Designing a minibinder against a DUF2188 domain

How does a small helical protein grip a surface where greasy side chains lie among arginines, histidines and a serine? It must cover the nonpolar parts without stranding a charge or a hydrogen-bonding group. That is the problem posed by this site on a DUF2188 domain-containing protein from Baekduia soli. Nobody has measured binding here; every structure and outcome comes from a computer prediction.

The target sequence: MAGAPGRRYRRTMTGHPSVLHVSPGHDGAWVVADDEDRDTQLSRHADASEALRVATERLRRHGGGEVLVHDRYHHVHPHRCAGRV

The starting binder, 92 residues long: SEEEERLEAAVIIAYIDLGIGEAAKEELYRRILRMVRAGVPVREAVRRVRRLLERLMAESPSTPPPSYRRERKEEFLRSLERELERIARARA

Computed backbone of the complex, before any changes:
């Protein structure tokens, strides 16, 4: 049986990502990554606020979406952002 | 603007770290923007934000451990000061 289709609204085939992660890296930097390709770092930043700003800007340029912010205790906090044209 | 985006991101990180509900996040951001637009000197703006933030943290519906909240509060205030100084330099 296929799993629950979930509330995933993904566009990864030919479109732009609609879910990004901001998470702490092993060296104290903060990493922006695509939800569907967590192994590829889209960018790295000195602090969390810069990573979040960059992630939000990427989503806004491409129709909006959601940033999943991982805190240092590995809790995940969704941050939805609206798109711009 | 890029300045406003940087301020908003900093406030969002503080909201997450401090556990201060969404209404408090919005008030914090609105007050910071108002001070920036009014040209409040950086040291004074940081003092006012500290007082506001401490009130908002006291009103939180859930509270992370006190030492963690203090650490994250101080980190946010340092980050805010850096951003406000950047803004002030850009307008000099």
């Amino acid at each position: 049986m296929a799993g629950a289709p979930g509330r995933r609204y993904r566009r990864t085939m030919t479109g732009h990502p609609s879910v990004l992660h901001v998470s702490p890296g092993h060296d104290g930097a903060w990493v922006v990554a695509d939800d569907e390709d967590r192994d590829t770092q889209l960018s790295r930043h000195a602090d969390a606020s810069e990573a979040l700003r960059v992630a939000t800007e990427r989503l806004r340029r491409h129709g909006g979406g959601e940033v999943l912010v991982h805190d240092r205790y590995h809790h995940v906090h969704p941050h939805r952002c609206a798109g711009r044209v | 603007s890029e300045e406003e985006e940087r301020l908003e991101a900093a406030v969002i990180i503080a909201y997450i770290d401090l556990g201060i509900g969404e209404a408090a996040k919005e008030e914090l951001y609105r007050r910071i923007l108002r001070m920036v637009r009014a040209g409040v000197p950086v040291r004074e703006a940081v003092r006012r934000v500290r007082r506001l933030l401490e009130r908002l943290m006291a009103e939180s519906p859930s509270t992370p451990p006190p030492s963690y909240r203090r650490e994250r509060k101080e980190e946010f205030l340092r980050s805010l000061e850096r951003e406000l100084e950047r803004i002030a330099r850009a307008r000099a």

The site spans helical target residues A48, S49, L52, R53 and R60, strand residues including V69, H77 and H79, and a loop bearing R72 and Y73. Each variant is built from the baseline, the best design so far, and compared with it. Substitutions are always in the binder.

1. Does the A10→I variant hold onto the target as well as the starting design? Yes, it is predicted to hold about as well. In the binder's first helix, A10 only grazes target S49, while isoleucine rests against it. Extra hydrocarbon beside a polar serine seems to offer little. Elsewhere, binder E5 gains a salt bridge to target R84 and binder R6 loses one to target E50. The baseline stays.

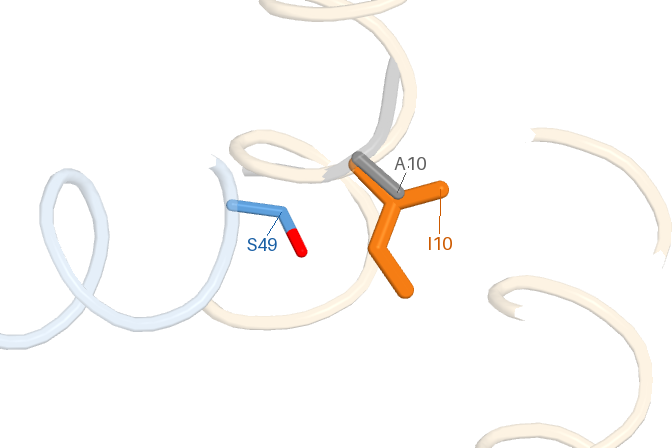
A10→I beside target S49, with the old side chain gray, the new one orange and the target's residues blue. Throughout, dashed lines are the polar contacts of just the one model drawn; the discussion ignores those that don't recur across predictions.

2. Does the I13→M variant bind more tightly than the baseline? No, predicted binding is far weaker. I13, also in the first helix, nestles against target A48, S49 and L52, whereas the methionine variant cannot be placed reliably. Both side chains are nonpolar, so isoleucine's compact, branched shape probably matters. I13 stays.

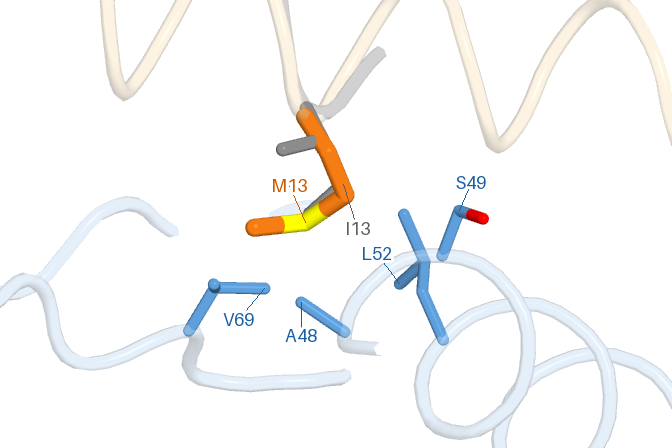
I13→M with target A48, S49, L52 and V69.

3. Would A10→K make a stronger or a weaker candidate? Stronger, the prediction suggests. Where alanine hardly reaches target S49, lysine lies against it and forms a hydrogen bond. Since isoleucine made contact without benefit, the polar tip may be what helps. This variant becomes the baseline.

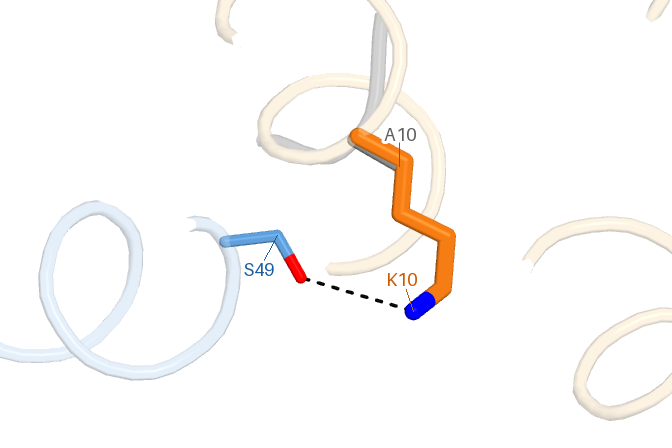
A10→K beside target S49.

4. Do A9→E and K10→F together weaken or strengthen the grip? They weaken it greatly in the model, leaving no dependable binding arrangement. In the baseline, A9 tucks against target S49, L52 and R53, and K10 hydrogen-bonds to S49. Glutamate may crowd the first spot, and phenylalanine cannot supply that bond, but the pair does not reveal which matters. Both are dropped.

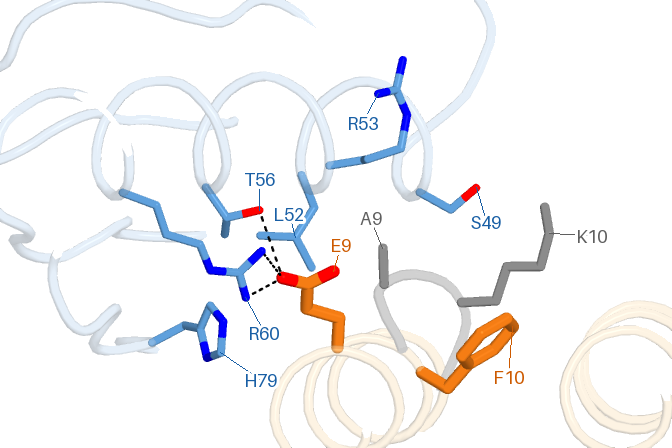
A9→E and K10→F with target S49, L52, R53 and R60.

5. Would E8→Q with K10→E disrupt binding? Yes, predicted binding is severely disrupted, and the binder's position becomes uncertain. Neutral glutamine cannot keep the salt bridge between E8, in the first helix, and target R60, while glutamate reverses the charge beside target S49. Either could be responsible, and neither is kept.

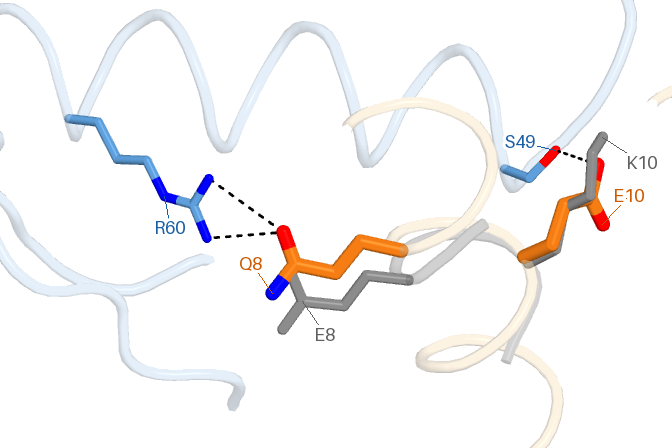
E8→Q and K10→E with target S49 and R60.

6. Is binding worse or better with I13→N and I16→E? Far worse, as modelled, with no trustworthy placement. I13 normally covers target A48, S49 and L52, and I16, a helical turn along, covers target V69 and H77. Burying an amide and a charge against these largely nonpolar patches is probably costly, though their effects cannot be separated. Both isoleucines stay.

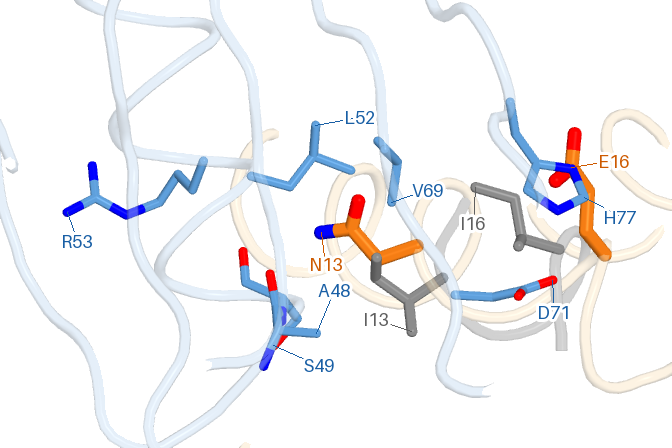
I13→N and I16→E, laid onto the earlier design's pose, with target A48, S49, L52, V69 and H77.

7. Does the R43→E variant still hold on as well as before? Yes, about as well, by prediction. This position in the third helix makes no lasting contact with the target as arginine or as glutamate, which likely explains why reversing its charge matters so little. The baseline is unchanged.

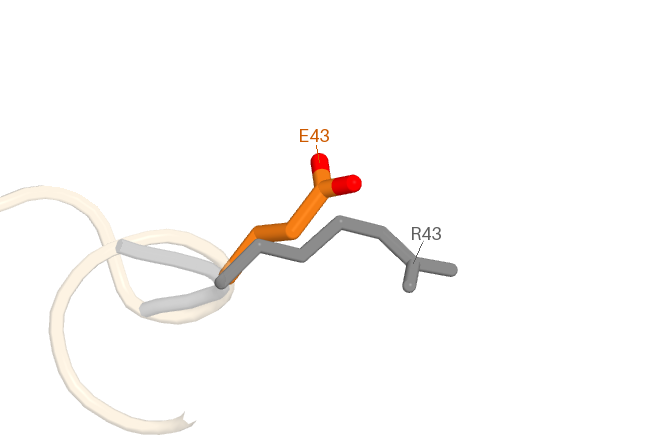
R43→E, with no target residue close enough to be drawn.

8. Does the P64→F variant bind more tightly than the baseline? Yes, it is predicted to. P64, in a binder loop, has no stable contact with the target, but phenylalanine reaches target Y73. Setting one aromatic ring against another plausibly buries more surface and extends the interface. F64 joins K10 in the baseline.

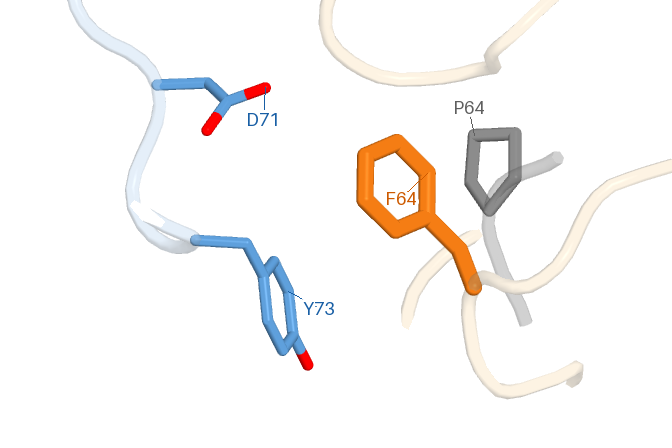
P64→F with target D71 and Y73.

9. Would I13→F make a stronger or a weaker candidate? Much weaker, the model indicates. The fit of I13 against target A48, S49 and L52 gives way to an uncertain placement. As with methionine, being nonpolar is not enough, and the broad ring is probably the wrong shape for this space. I13 is retained.

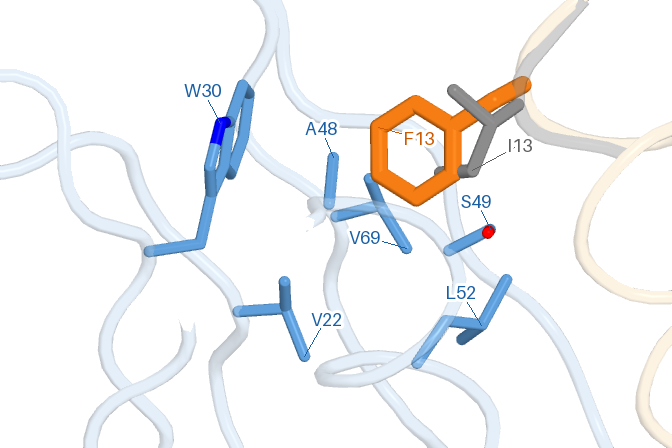
I13→F with target W30, A48, S49, L52 and V69.

10. Does A9→S weaken or strengthen the grip? Neither; the computed grip is essentially unchanged. Serine sits against target S49, L52 and R53 just as alanine does. Its hydroxyl adds little bulk and seems to be tolerated without bringing any benefit, so the baseline keeps A9.

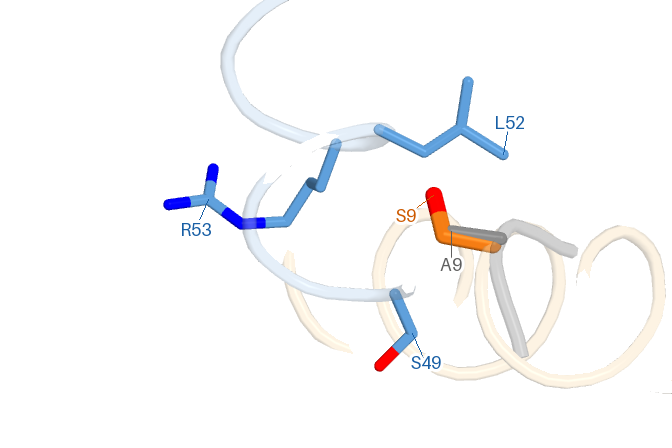
A9→S with target S49, L52 and R53.

11. Would P65→Q disrupt binding? Yes, predicted binding is weaker. In the binder's loop, P65 leans on target Y73, which glutamine only brushes. Proline rings sit well against aromatic faces and also stiffen a loop, and glutamine may give up both advantages. P65 stays.

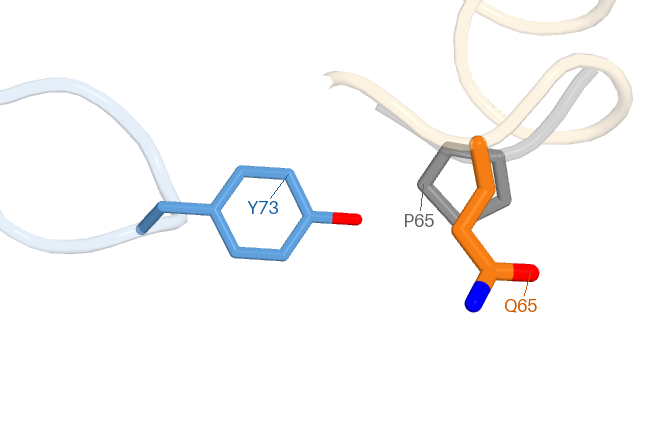
P65→Q beside target Y73.

12. Is binding worse or better with A9→F? Far worse in the prediction, which finds no convincing way to seat the binder. Alanine and serine both fit against target S49, L52 and R53, so the likely trouble is size: a phenyl ring would push the two helices apart. The substitution is discarded.

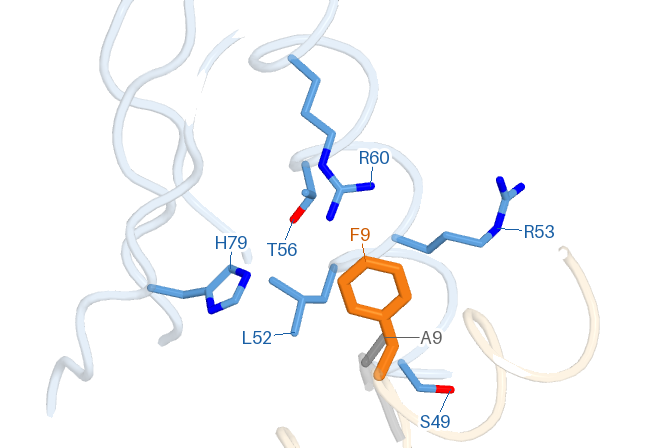
A9→F with target S49, L52, R53, T56 and R60.

13. Does the A9→E variant hold on as well as before? No, it is expected to hold far less well. Alanine's snug contact with target S49, L52 and R53 is replaced by no clear binding arrangement. Nearby target arginines might seem to invite glutamate, but there is apparently too little room. This substitution alone could account for the loss in variant 4. A9 stays.

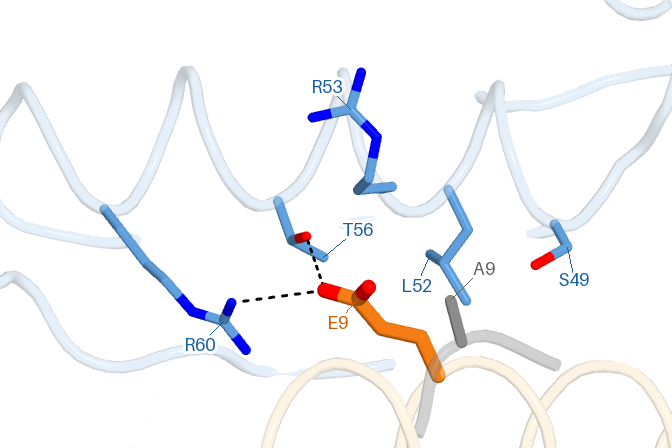
A9→E with target S49, L52, R53, T56 and R60.

14. Does the variant with A9→E and I16→L bind more tightly than the baseline? No, modelled binding is far weaker, and the binder shifts. E9 leaves target S49 and R53, touches L52 and T56, salt-bridges to R60 and hydrogen-bonds to H79. Position 16 moves from target V69 and H77 to W30 and D71. Binder E2 and E5 find new partners, but E8 loses its bridge to target R60. The new contacts apparently do not repay the displacement, and leucine's own effect is unknown. Neither substitution is kept.

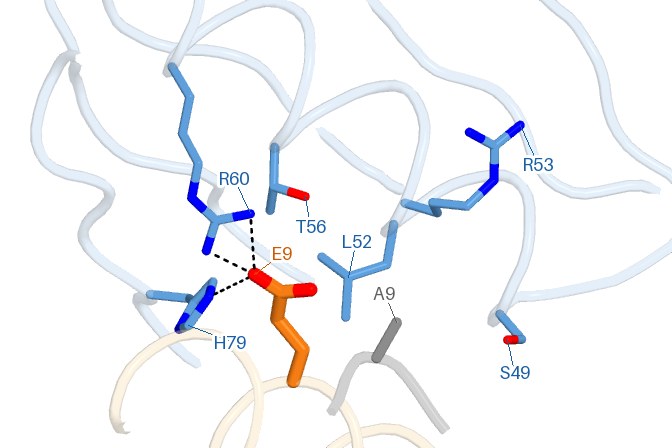
A9→E in the variant that also carries I16→L, with target L52, T56, R60 and H79.

15. Would Y68→I make a stronger or a weaker candidate? Far weaker, the computation suggests. From the fourth helix, Y68 lies against target R72 and Y73, while isoleucine just skims Y73. The binder's own R72 now presses on target R72, bringing like charges together. A flat aromatic ring probably suits both target side chains better, and Y68 remains.

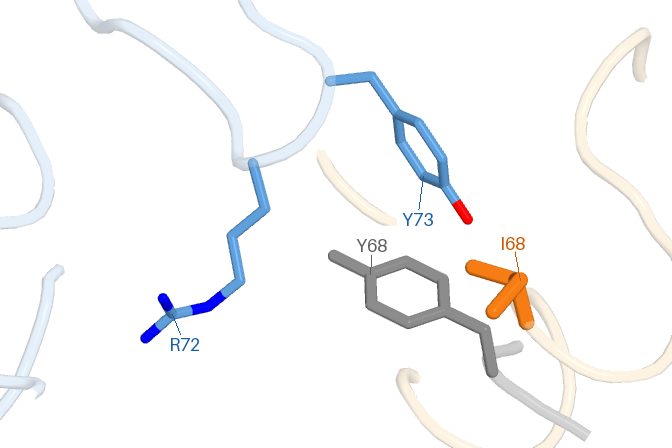
Y68→I with target R72 and Y73.

16. Does P65→Y weaken or strengthen the grip? It weakens the predicted grip. Despite its ring, tyrosine makes only glancing contact with target Y73, where proline sits closely. Glutamine behaved similarly, which points to proline's compact shape or its hold on the loop backbone. P65 is kept.

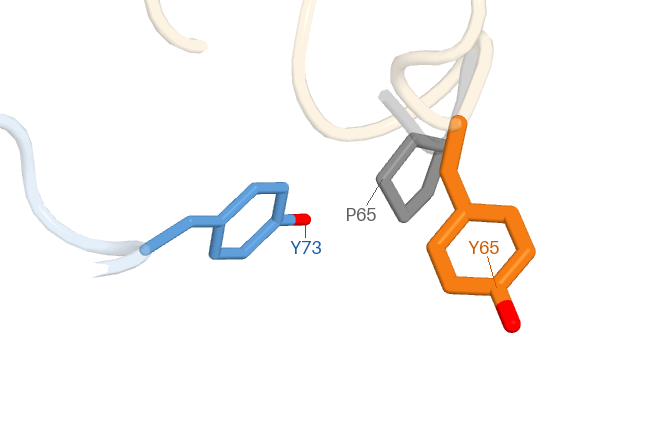
P65→Y beside target Y73.

17. Would K25→Y with L56→A disrupt binding? No, predicted binding improves. K25, in the second helix, has no persistent target contact, but tyrosine settles against target H79. Binder E22 now touches and hydrogen-bonds to that histidine, and binder E5 gains contact with target R53. Position 56, in the third helix, stays clear of the target either way. The ring is a plausible cause, though A56 could contribute indirectly. Both enter the baseline.

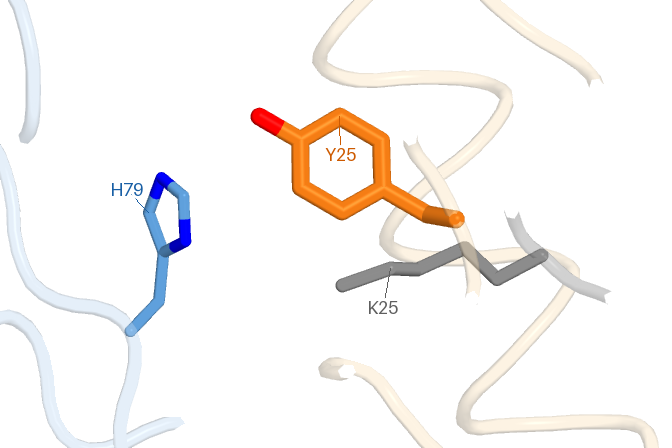
K25→Y beside target H79.

18. Is binding worse or better with Y25→R? Worse, according to the model. Arginine loses tyrosine's contact with target H79, and binder E22 loses its contact and hydrogen bond there too. Because A56 is still present, this supports a role for the ring itself, which neither lysine nor arginine seems able to fill. Y25 stays.

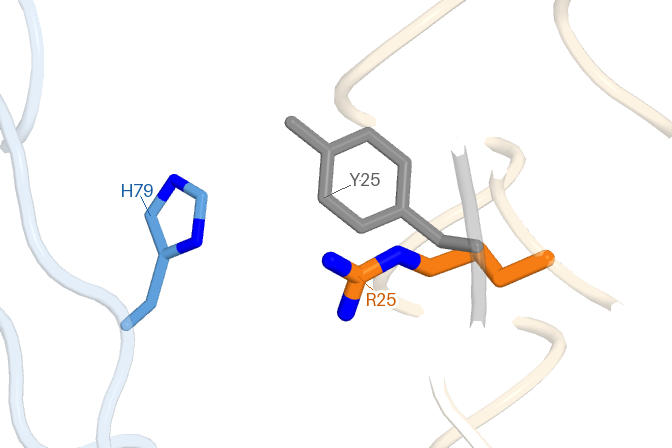
Y25→R beside target H79.

The best design overall is variant 17, which carries A10→K, K25→Y, L56→A and P64→F. Its interface is confidently modelled, and it is predicted to bind far better than the starting design.

Its sequence: SEEEERLEAKVIIAYIDLGIGEAAYEELYRRILRMVRAGVPVREAVRRVRRLLERAMAESPSTFPPSYRRERKEEFLRSLERELERIARARA

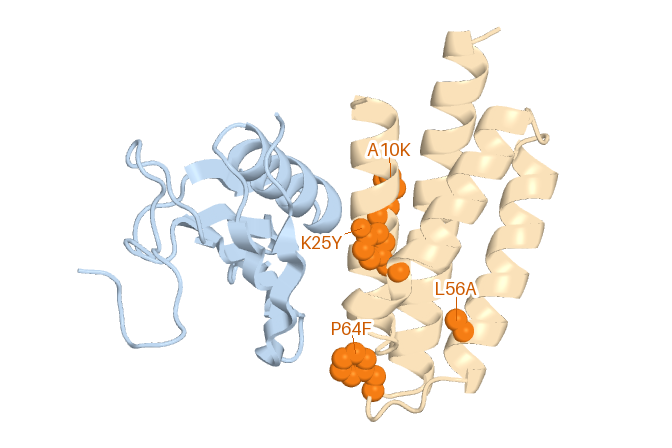
The whole final complex, with the target pale blue, the binder pale orange and the side chains that differ from the start shown as orange spheres.

What does this target want from a binder? The predictions favor a closely fitted first helix, with alanine or serine at position 9 against target S49, L52 and R53, and isoleucine at 13 against target A48, S49 and L52. Binder I12 covers target L52 and H79, I16 covers V69 and H77, and E8 pairs with R60, though none was changed on its own. Lysine is favored at 10, beside target S49, even if its hydrogen bond is absent from the final model.

Around that core, the predictions favor rings: binder F64, P65 and Y68 gathered about target Y73, and binder Y25, accompanied by E22, at target H79. They argue against bulky or charged side chains at 9, methionine or phenylalanine at 13, glutamine or tyrosine at 65, isoleucine at 68 and arginine at 25.